A minibinder on the surface of an archease domain

The surface we are looking at lies where helices meet strands in an archease domain-containing protein from Methanocorpusculaceae, and our target may be just one domain of that protein. The helical side offers a phenylalanine and a leucine among several glutamates. The strands add another phenylalanine, a proline, a histidine and an aspartate.

The target sequence: MVFEELEHTADIRMRISAPDLSSLFSESGFALAKILYGAYPLEPSTDSFPIHAEGKDREELIVNFLSELLFLTETEYLIPQKFTLSVGDSVSGTVEGVLFDREKHAGGTGVKGISYSGLSLTRTKTGYELIIIFDI

The starting minibinder, 93 residues long: SSFEEIFESGRGEDLYKAVRRRLYAELQRLMYSDDEDALEEFEELAQEVLEEFVKYSKDPDNIEEFKEYKRKMIKRFRKIREQRERRKEEANQ

Predicted complex (target, then binder):
């Protein structure tokens, strides 16, 4: 009979910075992909998906965008390579990438969702900064 | 392409992929619609597409994967509808 301390999986909190909103959303997408897949190689894209999200404010917008990307990773096994996004009242565009293949790609950490807890998207002197928590 | 065009094209082995991605496009179009019936419309569409896919599919594993994919799409749709409804209620208070 053995007692073992179960690993307490702390959620992942990130700071993401970019010079404009389109780049901020793209970098946030790559941040999610890095959690899901770890460090993964850049590869020529084989697939492209439309991606669209809406929100009443920028915080809802980024959460819905990342949740849509998470959905694509779960259903299409997408590993993002390139985002082409227009960000305004909504976000629209494409995500290009490759599909996860266990023989080629290492896994990372599963993400359950995108948290509103402590969420902050602010204008800075050099662009924008996002503080966000990924539920694992 | 319309679902009819996809099924008529005779894509064979790529049929599941084509159908799935066309249905994803419909999810994207309807998920943020102001139409209160959009979720029911999507559920009916997804079920009709599944039934048609079963007629053409040569691979029973793809049928099971499509059923799971359908469940995931509907779950995502419901989640977005619930979020939007909560946001509307909060804004009205």
């Amino acid at each position: 009979m053995v007692f073992e301390e179960l690993e307490h999986t702390a959620d992942i909190r990130m700071r993401i910075s970019a010079p404009d909103l389109s780049s901020l959303f793209s970098e946030s997408g790559f941040a999610l992909a890095k959690i899901l897949y770890g460090a993964y190689p850049l590869e020529p894209s084989t697939d492209s998906f439309p991606i669209h999200a809406e929100g009443k404010d920028r915080e809802e917008l980024i959460v819905n965008f990342l949740s849509e990307l998470l959905f694509l990773t779960e259903t299409e096994y997408l590993i993002p390579q390139k985002f082409t996004l227009s960000v305004g009242d909504s976000v629209s565009g494409t995500v290009e990438g490759v599909l996860f293949d266990r023989e080629k790609h290492a896994g990372g950490t599963g993400v359950k969702g995108i948290s509103y807890s402590g969420l902050s998207l602010t204008r800075t002197k050099t662009g924008y900064e996002l503080i966000i928590i990924f539920d694992i | 392409s319309s679902f009819e065009e996809i099924f008529e094209s005779g894509r064979g082995e790529d049929l599941y992929k084509a159908v799935r991605r066309r249905l994803y496009a419909e999810l994207q179009r309807l998920m943020y619609s102001d139409d209160e019936d959009a979720l029911e419309e999507f559920e009916e569409l997804a079920q009709e597409v599944l039934e048609e896919f079963v007629k053409y599919s040569k691979d029973p594993d793809n049928i099971e994967e499509f059923k799971e994919y359908k469940r995931k799409m509907i779950k995502r749709f419901r989640k977005i509808r619930e979020q939007r409804e909560r946001r509307k209620e909060e804004a009205n208070q």

All the structures here are computer models, and the effects on binding are predicted from them, not measured.

The binder meets this surface mainly with its second and fourth helices. Each step makes one or two swaps in the working design, meaning the best binder so far, and only improvements are carried forward.

We begin with Y24->D + Y69->K, in the second and fourth helices, and predicted affinity falls sharply. The binder's Y24 lies against the target's P50, F71 and L72, and hydrogen bonds to E68 and the P50 backbone. Aspartate, short and negative beside an acidic surface, only grazes F71. Lysine at 69 gives up the tyrosine's close fit against target T75, and the whole binder shifts. Losing the rings probably matters, but we cannot divide the cost between them.

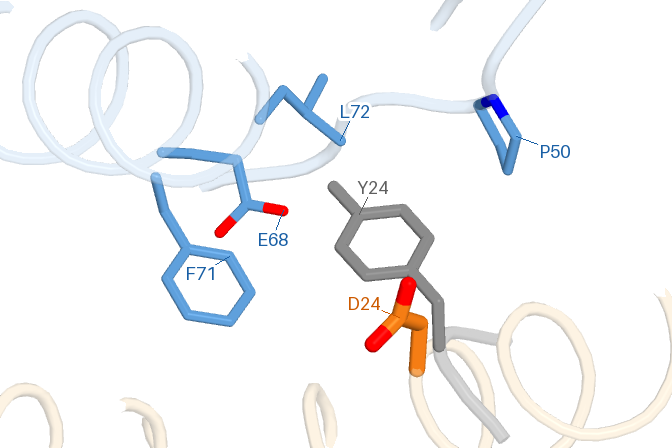
Y24->D beside target P50, E68, F71 and L72, with the old side chain gray, the new one orange and target residues blue. Only one of the repeated predictions is pictured each time, with dashes for its possible hydrogen bonds; the text goes by what most predictions agree on, which may be fewer bonds.

Next comes Y69->F alone, which is predicted to weaken binding. Either ring rests against the target's T75, so the contacts do not explain the loss. Only a hydroxyl separates these side chains, which suggests that a polar group is useful here.

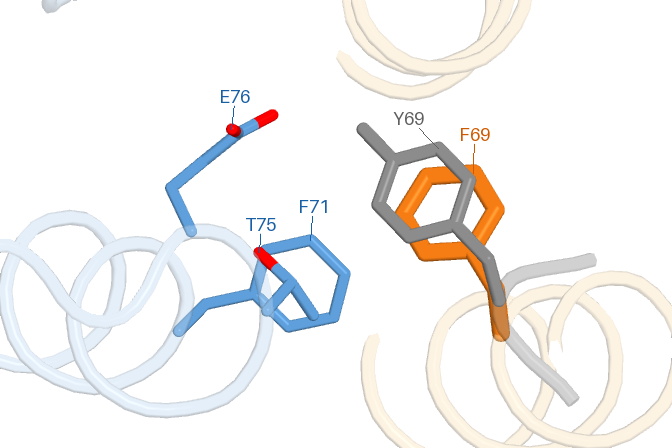
Y69->F with target F71, T75 and E76.

The pair K72->F + Q83->H, both in the fourth helix, is predicted to destabilize the complex greatly. The binder's K72 lies along target T75, whereas the phenylalanine meets target K112 in a shifted arrangement. Histidine at 83 loses a faint contact with target N64. Perhaps the bulky ring fits poorly where a flexible lysine sits, though neither swap is tested alone.

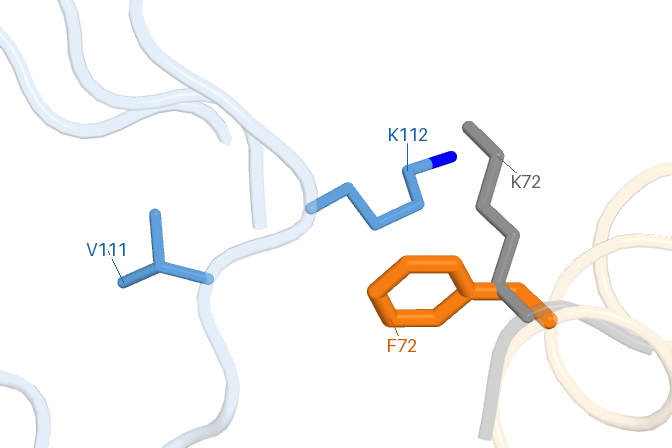
K72->F with target V111 and K112, the old binder overlaid on the new pose.

With R20->L, in the second helix, predicted affinity is lower. Arginine reaches the target's E76 and forms a salt bridge, while the shorter, uncharged leucine makes no lasting contact. The binder's R21 also loses its bridge to E76, and its Y24 comes away from target P50. The arginine may therefore help seat its neighbors as well as pairing a charge.

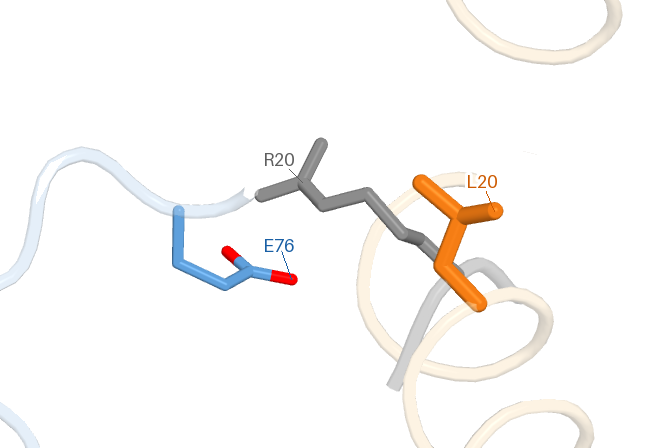
R20->L with target E76.

Now take R76->K, in the fourth helix: predicted affinity is about the same. Lysine keeps the salt bridge to target E68 and the contact with F71, but gives up S67 and a hydrogen bond to the N64 backbone. Contacts elsewhere are both gained and lost. Arginine's extra reach seems dispensable, but with no gain, R76 stays.

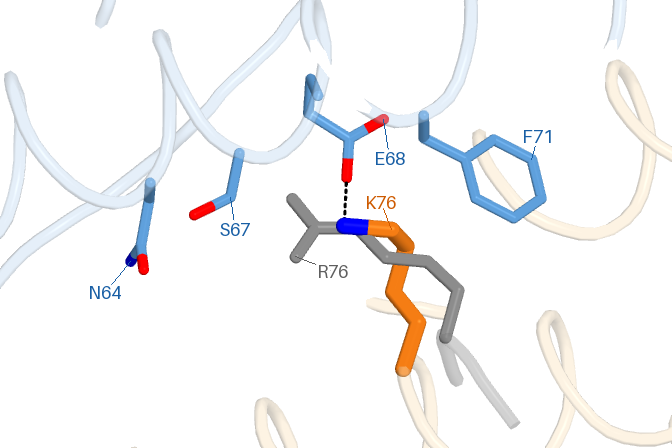
R76->K with target N64, S67, E68 and F71.

The swap M31->N, at the end of the second helix, is predicted to weaken binding severely. Methionine only brushes the target's E68, yet the asparagine variant cannot be placed reliably on the target at all. So light a contact does not explain that. One possibility is that methionine supports the binder's own structure, since asparagine is more polar and less suited to helices.

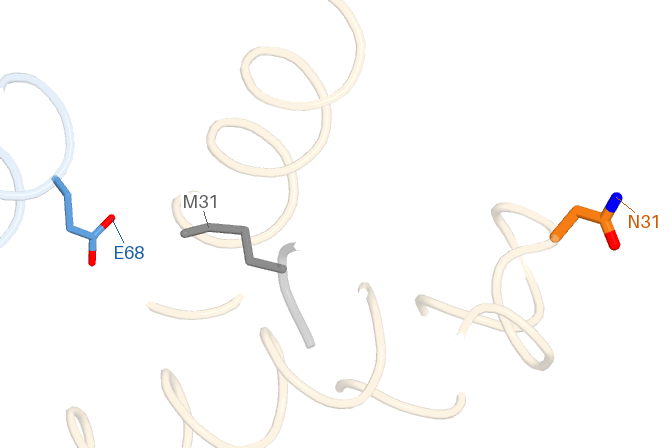
M31->N with target E68, the variant overlaid on the earlier design's pose.

For R21->F + Y32->H, predicted affinity falls. The binder's R21, in the second helix, bridges to the target's D47 and E76 and leans on F49; phenylalanine retains only F49. In the loop after that helix, Y32 covers target H52 and E54, while the smaller histidine reaches only H52. Both positions lose something, and either could be responsible.

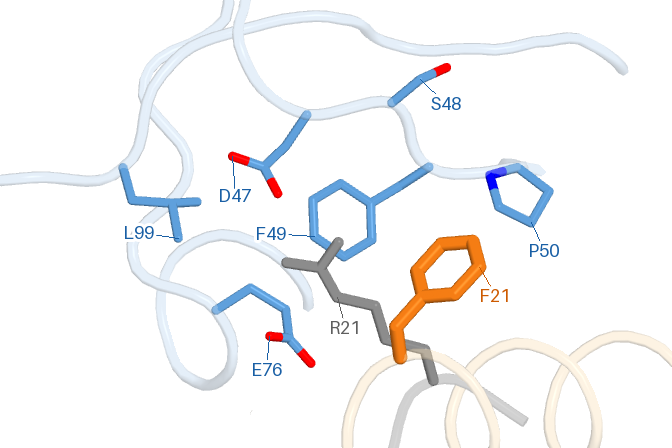
R21->F with target residues including D47, F49 and E76.

We return to the second helix with Y24->V, which is predicted to destabilize the complex. Valine still touches the target's L72, but loses P50, F71 and the tyrosine's hydrogen bonds. The binder's R20 and Q28 find new hydrogen bonds to the target backbone, apparently without making up the difference. A small branched side chain seems unable to span strand and helix as tyrosine does.

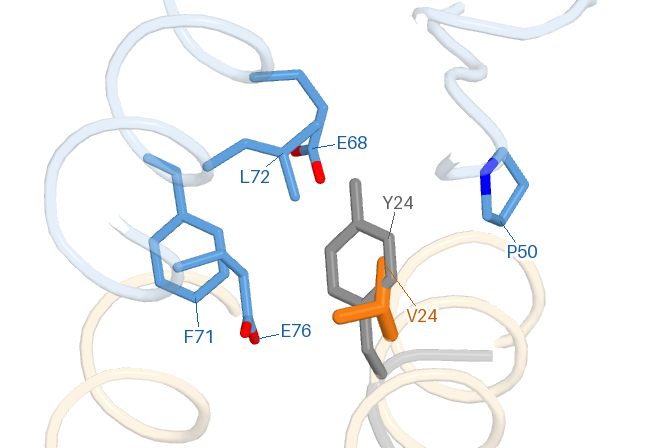
Y24->V with target P50, E68, F71, L72 and E76.

After R21->L, predicted affinity is essentially unchanged. Leucine gives up the salt bridges to target D47 and E76 but stays against F49, so those bridges appear optional. The earlier loss with R21->F + Y32->H then more likely reflects the histidine, or the shape of phenylalanine, than the missing charge.

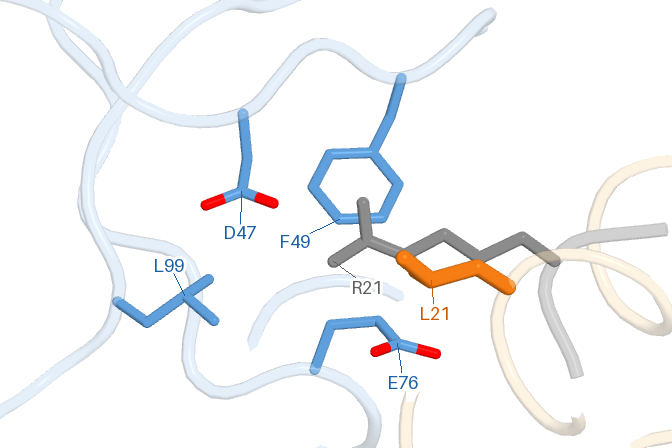
R21->L with target D47, F49, E76 and L99.

In the fourth helix, I80->E + A91->S leaves predicted affinity about level. Neither original residue has a persistent target contact, nor does the serine. The new glutamate sits near the target's E54, where we might expect repulsion, but the pair shows no clear net cost.

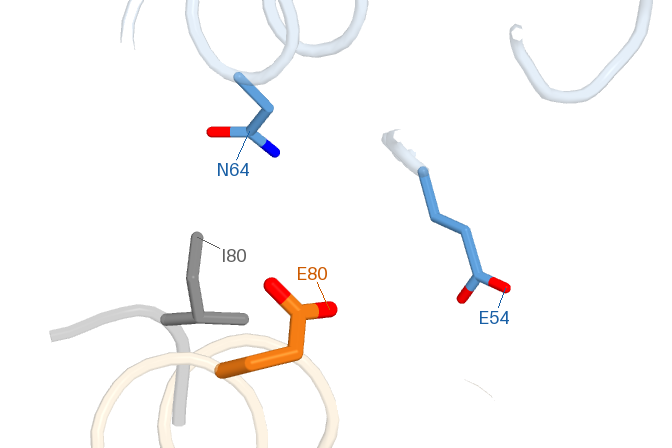
I80->E with target E54 and N64.

With Y24->F + Y32->N, predicted affinity is much lower. Phenylalanine keeps the ring against target P50, F71 and L72 and adds F49, but it has no hydroxyl to bond with E68 or the P50 backbone. Asparagine at 32 keeps target H52 and loses E54, just as histidine does. The missing hydroxyl, the smaller loop residue or both could account for the drop.

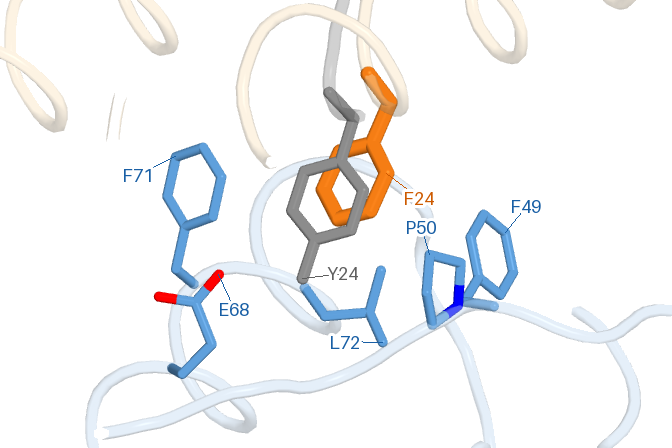
Y24->F with target F49, P50, E68, F71 and L72.

The step K17->S, in the second helix, makes little difference to predicted affinity. The lysine's salt bridge to target D47 disappears, and serine puts nothing in its place. Exposed charge pairs often contribute little because water competes for them, which may be the case here. Our working design is still the starting sequence.

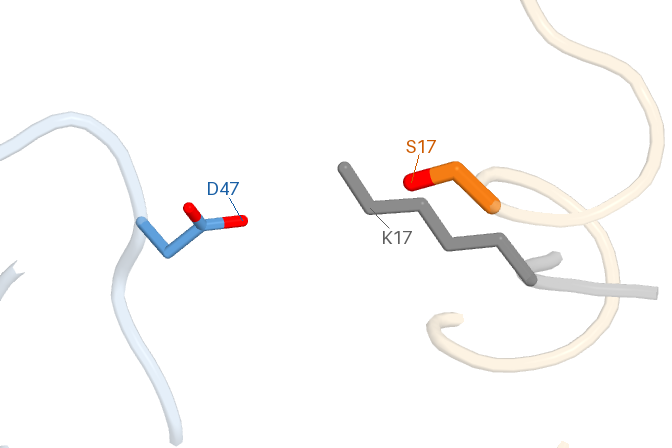
K17->S with target D47.

One position earlier, Y16->F is predicted to strengthen binding. Neither ring has a sustained contact with the target, although elsewhere the binder's E65 gains a hydrogen bond to target Y77. The effect looks indirect, perhaps through how the binder's helices settle together, and the contacts leave the cause uncertain. F16 joins the working design.

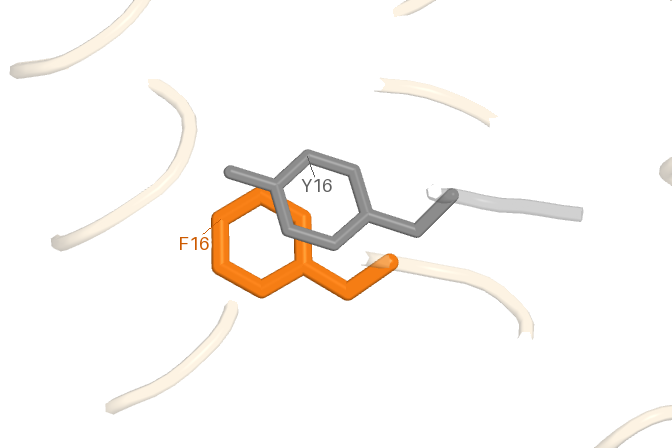
Y16->F, with no target residue near enough to be drawn.

On that background we make R21->K, and predicted affinity holds roughly steady. Lysine preserves the bridge to target D47 and the contact with F49, but lets go of E76. Arginine, leucine and lysine all offer F49 an aliphatic stretch, which may be what counts here. R21 stays.

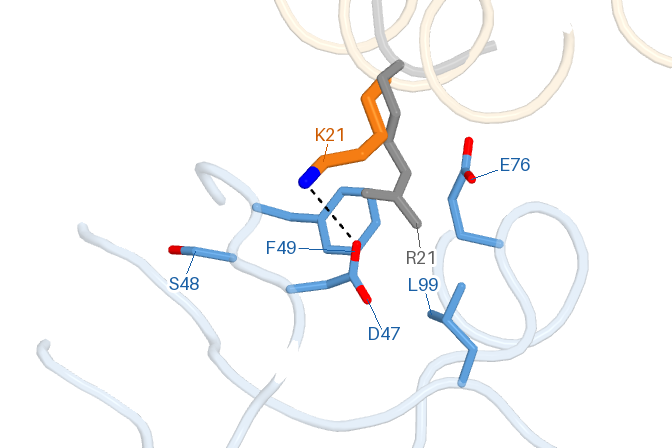
R21->K with target residues including D47, F49 and E76.

Then R76->L leaves predicted affinity much as it is. Leucine loses target S67 and the salt bridge to E68, keeping F71. Elsewhere some hydrogen bonds go, while the binder's Y24 moves against target E68 and its Q28 bonds to the P50 backbone. Since lysine is also tolerated, covering F71 may matter more than charge. We keep R76.

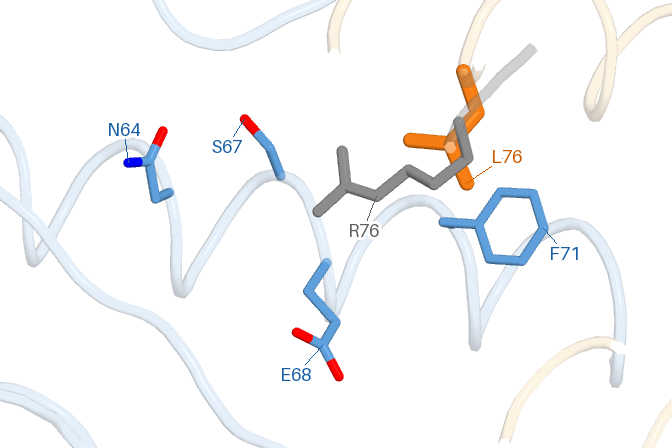
R76->L with target N64, S67, E68 and F71.

With L27->Y + Y69->H, in the second and fourth helices, predicted affinity rises. Leucine at 27 touches the target's F71; tyrosine keeps that contact, extends over E68 and hydrogen bonds to it, while the binder's Y24 loses its own bond to E68. Histidine at 69 stays against target T75 but lacks the hydrogen bond to E76 that Y69 makes in the working design. The binder's Q28 and M73 also settle against target P50 and F71, respectively. A ring with a hydroxyl plausibly suits the adjoining F71 and E68, but neither swap is isolated, so the credit goes to the pair. Both are kept.

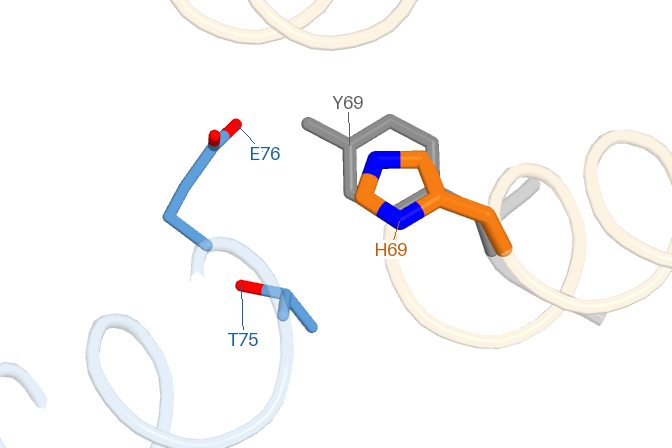
Y69->H with target T75 and E76.

That makes Y16->F + L27->Y + Y69->H the best design overall. Its predicted affinity is much higher than that of the start, and its interface is modelled with confidence.

The final sequence: SSFEEIFESGRGEDLFKAVRRRLYAEYQRLMYSDDEDALEEFEELAQEVLEEFVKYSKDPDNIEEFKEHKRKMIKRFRKIREQRERRKEEANQ

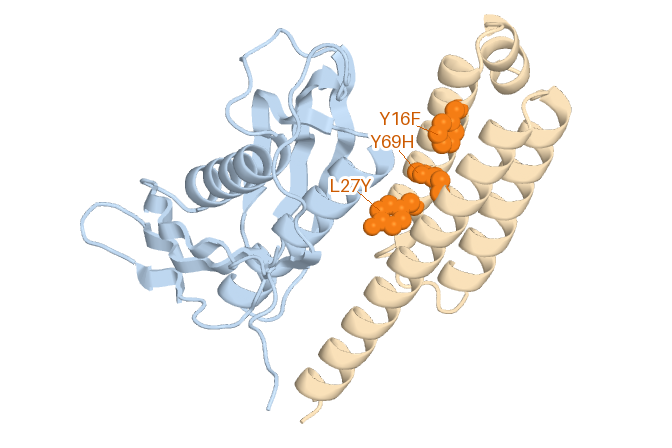
The whole final complex, with the target pale blue, the binder pale orange and the side chains changed from the start as orange spheres.

So what does this target want? The predictions favor aromatic side chains with polar tips at the center of the interface. The binder's Y24 covers the target's F49, P50 and L72 and bonds to the strand backbone, while its Y27 engages target E68 and F71, with binder M73 also on F71. At binder position 69, beside target T75, they favor a ring with a polar group: tyrosine over phenylalanine, or histidine in company with Y27. They also favor arginine at 20, reaching target E76, along with methionine at 31 and phenylalanine at 16, whose roles are probably indirect. The binder's Y32 is worth keeping over target H52 and E54, though that evidence comes only from paired swaps.

There is more freedom at binder positions 21 and 76, where arginine, lysine and leucine serve about equally against the target's F49 and F71, respectively, and at 17, which can lose its charge. The predictions argue against shrinking Y24, putting leucine at 20 or putting asparagine at 31. They also disfavor the combinations Y24->F + Y32->N, R21->F + Y32->H and K72->F + Q83->H. Acidic as this surface is, several of its salt bridges look individually expendable, and the models favor a binder that covers its hydrophobic patch while offering polar groups to the edges.